Scientist: How does an antibody grip a mostly helical surface where acidic side chains crowd around a nonpolar patch? That is the problem on Extracellular metalloproteinase 3.

The target sequence is: MPATDALQPPLTKAERQICKEYGGWTNFMQSMGLKPWDSDDAEEGKAILAAFAMRDKEEEDKAANNKTNSSSGSKSG

The starting antibody Fv is: VH: EVQLVESGGGLVQPGGSLRLSCAASGFFSSGIYLHWVRQAPGKGLEWVASIRASVGSTSYADSVKGRFTISADTSKNTAYLQMNSLRAEDTAVYYCARRRGFSRGGGLFFLPLRYWGQGTLVTVSS VL: DIQMTQSPSSLSASVGDRVTITCRASQSDLFSYAWYQQKPGKAPKLLIYSAYNLRSGVPSRFSGSRSGTDFTLTISSLQPEDFATYYCQQGPSNLVTFGQGTKVEIK

In silico complex, binder last:
């Protein structure tokens, strides 16, 4: 485990799960071209994880609503 | 730290031209988009143009198509806005701003405009 | 083109008031919504990203919410430094669209 993994900011459960898919905070940040120790980059990294988690949640909600609201086929996000 | 500095604003007659510059650290990174956003006195924010520096792709607002050209020199970490055939309604403070685009699982994502310059004033007046 | 309808265009409020500003988007895209604060003579400052998330250093009296394509910025107890103009922004594409702005003035 890289030592810079300890610099992970507070993340939601969904964000932590996505971060884990990248192999931890350092690997995630490197995958995005960001410096795990830099405070500005860390805020950008958290914003990226938040966007991924929100897209996943929206897709999950669409699937659930299609099963319960199949009459219209449209869904508000 | 990301810094954006605009320059090149000034007073110009209608029909004239100006070239704005935006010096932007980190401009060469893939996924970085640089935008010009203007604000007429007492008015709201209006997006003007975008460039994706790594590939040079551009987009323009309808109000400026054919008159304005956005470009970049990645070796100088600088974007430019060439403004031709200027009109009184082009009078505004011009900001440059930066956002990051990225992808996951076939989806494209964009962060908000976290970094803004201080703006440069363009006045188009007789 | 993408349209954002922000309301109200202006409001008068007193220190301590709860203030609510709404943007309706022509397209449903949750994750790229942002709210900005702008004071006279200054560049806009990011407050909220991805509809709900406060930028570091932004006071907790600011919050964002969504119902369908309606996005809301709330200031729970207005402070003197909050008198400013607020903009919503949608950016799910390489294009950027701003709401018309809401000027929050001292009553």
């Amino acid at each position: 485990m890289p030592a810079t993994d300890a610099l992970q900011p507070p993340l939601t459960k969904a964000e932590r799960q996505i971060c884990k898919e990248y192999g931890g905070w350092t690997n995630f940040m490197q995958s995005m071209g960001l410096k795990p120790w830099d405070s500005d980059d860390a805020e950008e990294g958290k914003a990226i994880l938040a966007a991924f988690a929100m897209r996943d949640k929206e897709e999950e909600d669409k699937a659930a609503n299609n099963k319960t609201n199949s009459s219209s086929g449209s869904k508000s996000g | 730290e990301v810094q954006l500095v605009e320059s090149g604003g000034g007073l110009v007659q209608p029909g004239g031209s100006l070239r704005l510059s935006c010096a932007a650290s980190g401009f060469f990174s893939s996924g970085i988009y640089l935008h010009w956003v203007r604000q007429a006195p007492g008015k709201g924010l209006e997006w003007v143009a975008s460039i994706r520096a790594s590939v040079g792709s551009t987009s323009y607002a309808d109000s400026v198509k054919g008159r304005f050209t956005i470009s970049a020199d990645t070796s100088k970490n600088t974007a430019y806005l060439q403004m031709n055939s200027l009109r009184a309604e082009d009078t505004a403070v011009y900001y440059c701003a930066r956002r990051r685009g990225f992808s996951r699982g076939g989806g494209l994502f964009f962060l908000p405009l976290r970094y803004w310059g201080q703006g440069t004033l363009v006045t188009v007046s007789s | 083109d993408i349209q954002m309808t922000q309301s109200p265009s202006s409001l008068s409020a007193s220190v301590g008031d709860r203030v609510t500003i709404t943007c309706r988007a022509s397209q449903s895209d949750l994750f790229s919504y942002a709210w900005y604060q702008q004071k006279p003579g200054k560049a806009p400052k990011l407050l909220i990203y991805s509809a709900y998330n406060l930028r570091s250093g932004v006071p907790s009296r600011f919050s964002g919410s969504r119902s369908g394509t309606d996005f809301t910025l709330t200031i729970s107890s207005l402070q003197p430094e909050d008198f400013a103009t607020y903009y919503c922004q949608q950016g799910p594409s390489n294009l950027v669209t701003f709401g018309q702005g809401t000027k929050v003035e001292i009553k």

Colleague: All structures and binding outcomes here come from computation rather than experiment. Numbering runs sequentially along each chain. Initially, heavy-chain CDR-H3 sets arginines against target carboxylates and nonpolar side chains against target Ala47, Ile48, Ala51 and Phe52.

Scientist: Does binding get worse or better with heavy-chain p.Tyr115Met?

Colleague: Most likely neither. Tyr115 only grazes target Asp40 and Glu44, and methionine makes no lasting contact, so little seems at stake. Tyrosine stays.

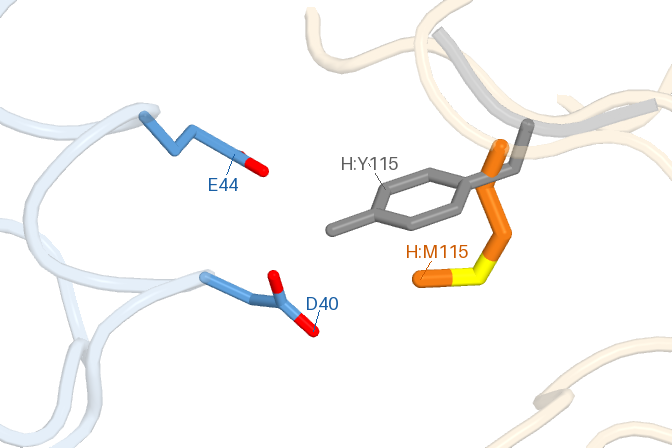
Heavy-chain p.Tyr115Met near target Asp40 and Glu44, with the old side chain gray, the new one orange and target residues blue. In every panel, a dashed line is a polar contact in that particular model; the discussion ignores those that don't recur across predictions.

Scientist: What happens to affinity with heavy-chain p.Phe109Glu?

Colleague: Predicted affinity rises, making this the running best. Phenylalanine rests against target Ala51, Phe52 and Arg55, which glutamate merely brushes. Heavy-chain Phe102 picks up Ala51, but two salt bridges disappear elsewhere. The contacts don't explain the gain, though a negative charge near target Arg55 may help.

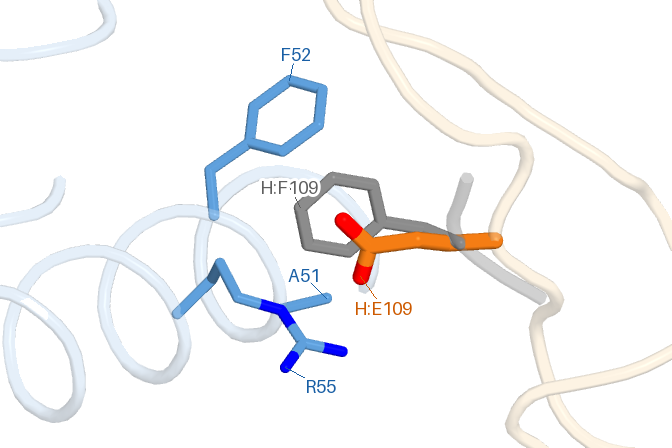
Heavy-chain p.Phe109Glu with target Ala51, Phe52 and Arg55.

Scientist: Classify heavy-chain p.Arg104Tyr as affinity-enhancing, affinity-reducing or neutral.

Colleague: Strongly affinity-reducing, by prediction. Arg104 lies against target Phe52 and forms a salt bridge with Asp56. With tyrosine, no reliable binding arrangement emerges, perhaps because a neutral ring cannot replace that charge pairing.

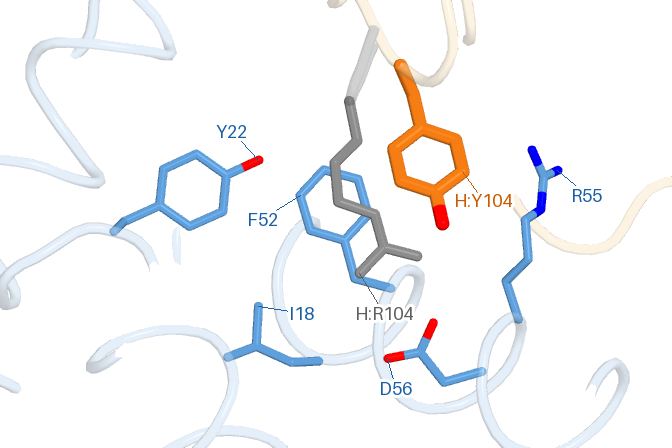
Heavy-chain p.Arg104Tyr with target Ile18, Tyr22, Phe52, Arg55 and Asp56.

Scientist: Is heavy-chain p.Arg100Asn better, worse or the same as the running best?

Colleague: Far worse, as modelled. Arg100 touches target Leu34 and pairs with Glu44. Asparagine is shorter and uncharged, and the variant cannot be placed with confidence.

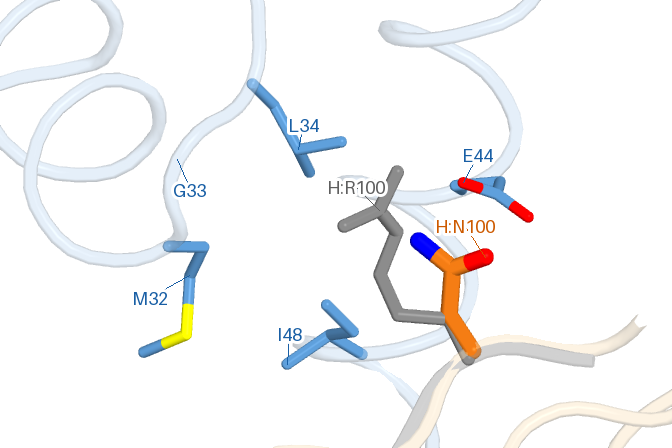
Heavy-chain p.Arg100Asn overlaid on the earlier pose, near target Leu34, Glu44 and Ile48.

Scientist: Heavy-chain p.Ser100 in place of arginine, p.Arg100Ser, would impair recognition. True?

Colleague: True, and severely, the predictions say. Serine also leaves the docking uncertain. A small polar group apparently cannot both cover target Leu34 and balance Glu44.

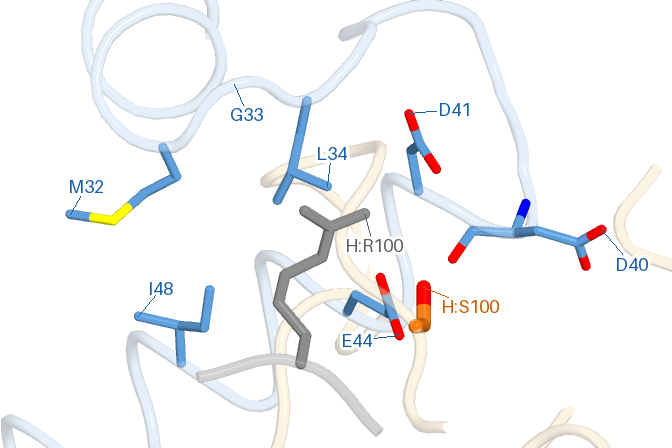
Heavy-chain p.Arg100Ser overlaid on the earlier pose, near target Leu34, Asp41 and Glu44.

Scientist: Does light-chain p.Asp29Val weaken or strengthen binding?

Colleague: Most likely neither. This CDR-L1 aspartate pairs with target Arg55, whereas valine has no stable partner. New salt bridges, from heavy-chain Arg98 to target Glu44 and light-chain Arg66 to target Glu58, may compensate. Aspartate stays.

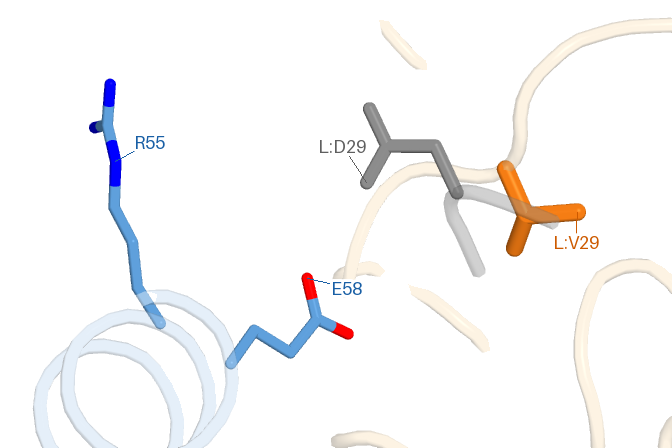
Light-chain p.Asp29Val with target Arg55 and Glu58.

Scientist: What does heavy-chain p.Arg114Asp do to affinity?

Colleague: Predicted affinity falls sharply. Arg114 lies against target Asp40, Glu43 and Glu44, forming salt bridges with the first two. Aspartate yields no dependable complex, plausibly because those carboxylates repel it.

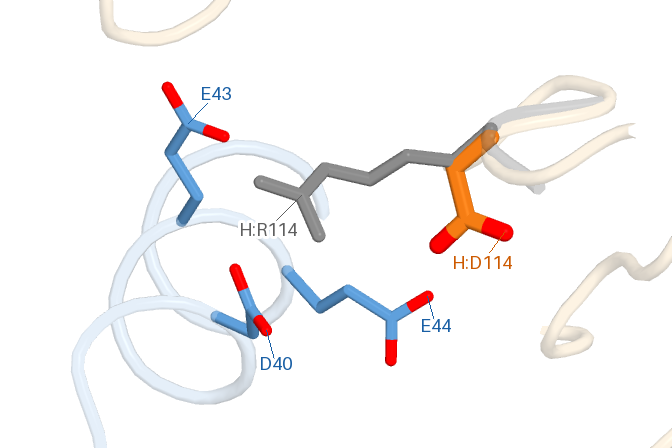
Heavy-chain p.Arg114Asp overlaid on the earlier pose, near target Asp40, Glu43 and Glu44.

Scientist: How would you classify heavy-chain p.Ser103Pro?

Colleague: Strongly affinity-reducing in the model. Serine only skims target Met32 and Phe52, yet proline leaves the binding mode unresolved. Lost contacts hardly explain that; proline's rigid backbone may distort the loop between heavy-chain Phe102 and Arg104.

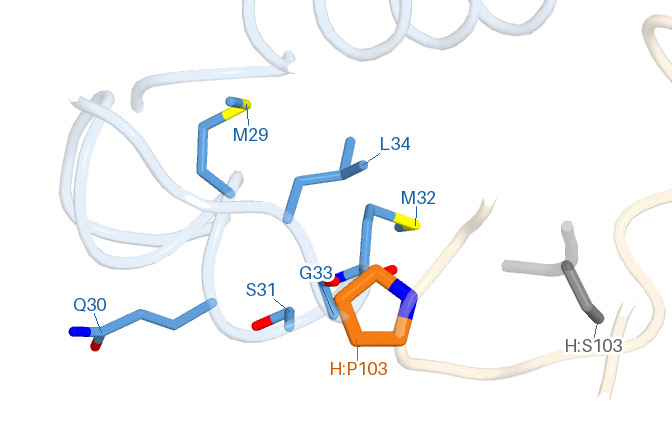
Heavy-chain p.Ser103Pro overlaid on the earlier pose, near target Ser31, Met32 and Gly33.

Scientist: How does heavy-chain p.Phe102Met compare with the running best?

Colleague: It is predicted to bind worse. The ring covers target Ile48, Ala51 and Phe52, while methionine misses Ala51. Contacts elsewhere shift both ways, but a broad, flat side chain seems to suit this patch better than a flexible one.

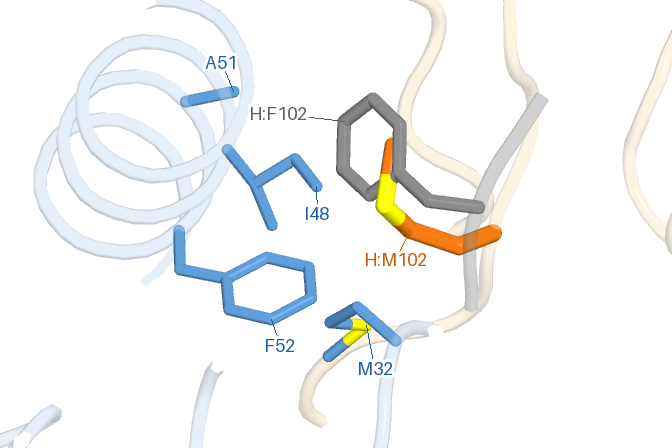
Heavy-chain p.Phe102Met with target Met32, Ile48, Ala51 and Phe52.

Scientist: Heavy-chain p.Arg114Trp would impair recognition. True?

Colleague: Not true; modelled recognition improves, and this becomes the running best. Tryptophan gives up arginine's salt bridges to target Asp40 and Glu43 but lies across Glu43, Glu44 and Ala47. Heavy-chain Arg98 and Arg104 regain salt bridges to target Glu44 and Glu21, and heavy-chain Val2 gains a backbone hydrogen bond to target Asp40. Covering the helix here apparently serves better than matching its charge.

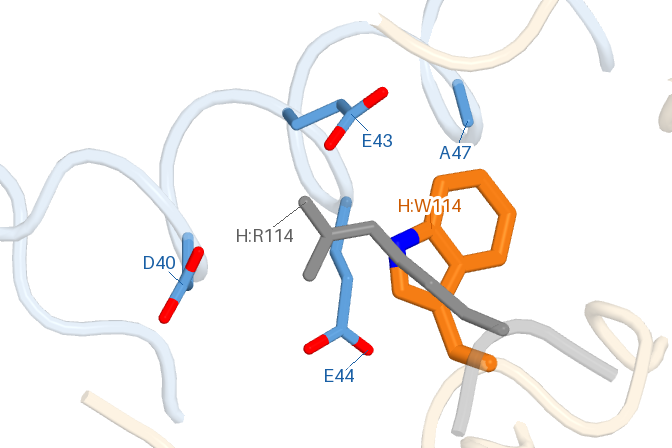
Heavy-chain p.Arg114Trp with target Asp40, Glu43, Glu44 and Ala47.

Scientist: Does binding get worse or better with heavy-chain p.Arg100His and p.Arg104Tyr together?

Colleague: Worse, most likely. Histidine keeps target Leu34 but loses the Glu44 salt bridge. Tyrosine touches target Phe52 and Arg55, without arginine's bridges to Glu21 and Asp56. Target Arg55 also loses its pairings with heavy-chain Glu109 and light-chain Asp29. Lost charge pairing is a plausible cause, but the two substitutions' shares cannot be separated.

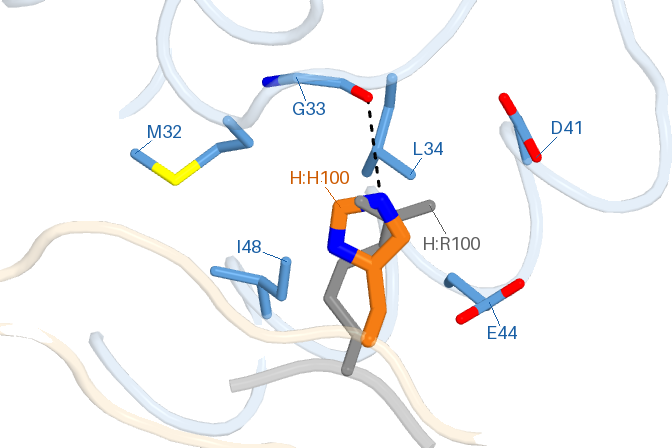
Heavy-chain p.Arg100His with target Met32, Leu34, Glu44 and Ile48.

Scientist: What happens to affinity with heavy-chain p.Arg104Tyr alone, now that Trp114 is present?

Colleague: Computed affinity falls steeply, with no trustworthy placement. Here Arg104 touches target Ile18 and Phe52 and bridges Glu21 and Asp56, which tyrosine seems unable to replace. Why the His100 combination suffers less is unclear.

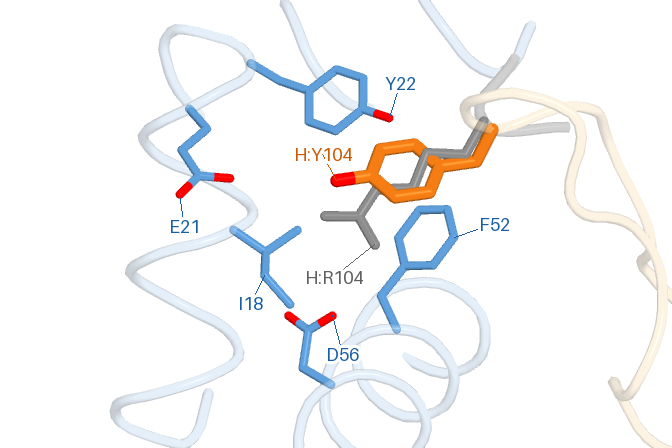
Heavy-chain p.Arg104Tyr with target Ile18, Glu21, Tyr22, Phe52 and Asp56.

Scientist: Classify heavy-chain p.Arg104Tyr combined with light-chain p.Ser56Tyr.

Colleague: Strongly affinity-reducing, as predicted. In the running best, this CDR-L2 serine makes a backbone hydrogen bond to target Glu43; the variant has no convincing docked structure. Tyr104 alone does similar damage, so little can be inferred about light-chain Tyr56.

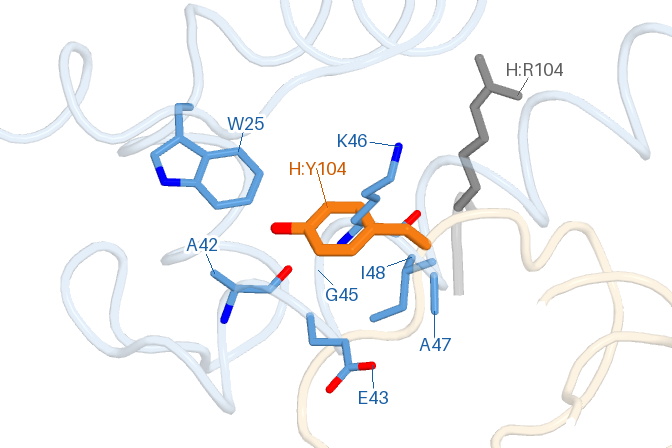
The variant containing heavy-chain p.Arg104Tyr overlaid on the earlier pose, with target Ala42, Glu43, Lys46 and Ala47.

Scientist: Is heavy-chain p.Gly31Ser with p.Arg104Tyr better, worse or the same as the running best?

Colleague: Far worse, by prediction. Neither glycine nor serine at this CDR-H1 position holds on to the target. The antibody shifts, Tyr104 finds no lasting partner, and contacts with target Asp40, Glu44 and Arg55 drop away. Serine does not appear to make up for the missing arginine.

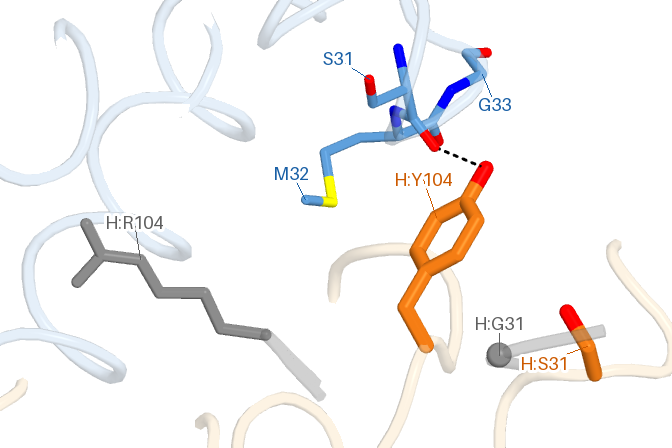
Heavy-chain p.Arg104Tyr and p.Gly31Ser, with the old binder overlaid on the new pose, and target Ser31, Met32 and Gly33.

Scientist: Heavy-chain p.Phe102Tyr with light-chain p.Phe31Leu would impair recognition. True?

Colleague: Not true; predicted recognition improves, and both join the running best. Tyr102 keeps an aromatic ring on target Ile48, Ala51 and Phe52. Leu31, in CDR-L1, meets target Met54 and Arg55 as phenylalanine does. Light-chain Ser56 adds contact with target Glu43. Such similar contacts leave the gain largely unexplained, and neither substitution can be credited alone.

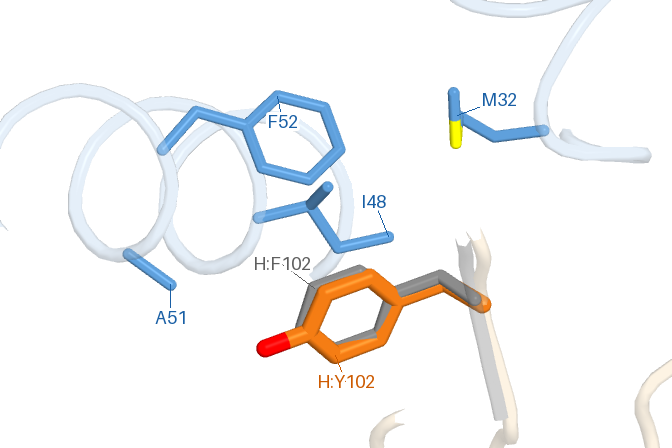
Heavy-chain p.Phe102Tyr with target Met32, Ile48, Ala51 and Phe52.

Scientist: Does binding get worse or better with heavy-chain p.Glu109Ile?

Colleague: Worse, most likely. In the running best, Glu109 forms a salt bridge with target Arg55. Isoleucine trades it for packing against Ala51, Phe52 and Arg55, much like the original phenylalanine. Both nonpolar residues fare worse than glutamate, suggesting that charge matters more here than coverage.

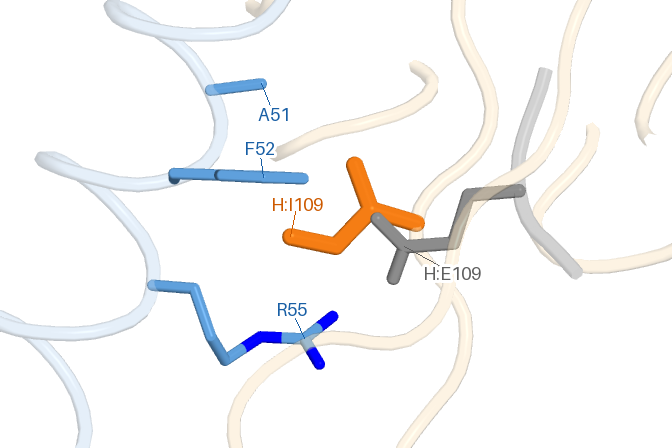
Heavy-chain p.Glu109Ile with target Ala51, Phe52 and Arg55.

Scientist: What happens to affinity with heavy-chain p.Gly105Arg?

Colleague: Expected affinity holds steady. Glycine makes no lasting contact, while arginine pairs with target Asp56. Heavy-chain Arg104 already engages that carboxylate, so a second partner may add little. Glycine stays.

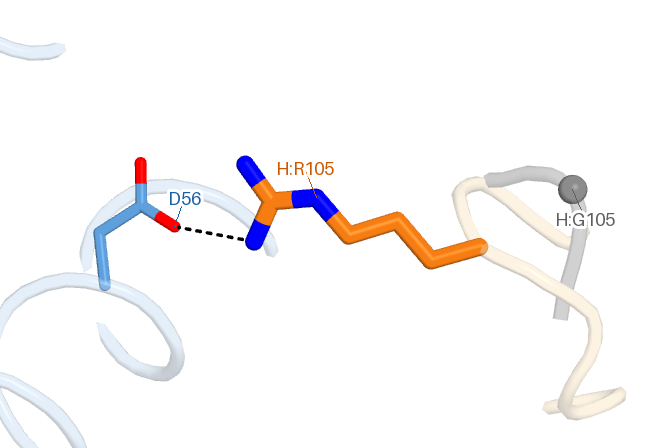
Heavy-chain p.Gly105Arg with target Asp56.

Scientist: Which design is best overall?

Colleague: The one carrying heavy-chain p.Phe102Tyr, p.Phe109Glu and p.Arg114Trp with light-chain p.Phe31Leu. It is predicted to bind far better than the start, and its interface is modelled with confidence.

Its sequence is: VH: EVQLVESGGGLVQPGGSLRLSCAASGFFSSGIYLHWVRQAPGKGLEWVASIRASVGSTSYADSVKGRFTISADTSKNTAYLQMNSLRAEDTAVYYCARRRGYSRGGGLEFLPLWYWGQGTLVTVSS VL: DIQMTQSPSSLSASVGDRVTITCRASQSDLLSYAWYQQKPGKAPKLLIYSAYNLRSGVPSRFSGSRSGTDFTLTISSLQPEDFATYYCQQGPSNLVTFGQGTKVEIK

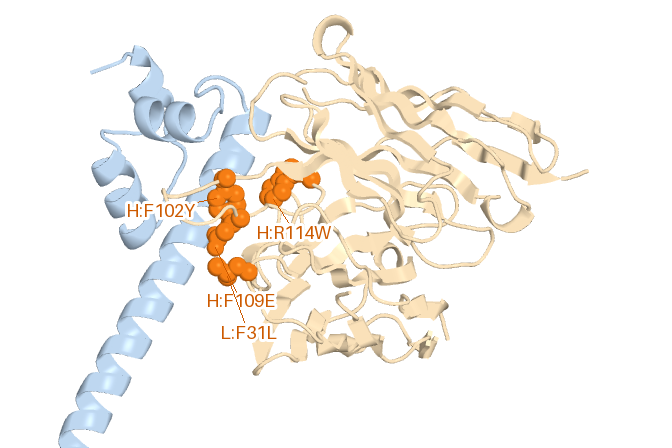
The final complex, with the target pale blue, the binder pale orange and side chains that differ from the start as orange spheres.

Scientist: What does this target want from a binder?

Colleague: The predictions favor an interface carried by heavy-chain CDR-H3. In that loop, they favor arginine at 100 for target Leu34 and Glu44, and at 104 for target Glu21, Phe52 and Asp56. Position 102 suits an aromatic ring over target Ile48, Ala51 and Phe52, position 109 a glutamate facing target Arg55, and position 114 a tryptophan across target Glu43, Glu44 and Ala47. Light-chain Leu31 and Tyr52 cover target Met54, though their individual value is untested.

On the heavy chain, the predictions argue against small neutral residues at 100, methionine at 102, proline at 103, tyrosine at 104, nonpolar residues at 109 and aspartate at 114. They favor charge pairing at particular positions, since an extra salt bridge does not by itself improve modelled binding.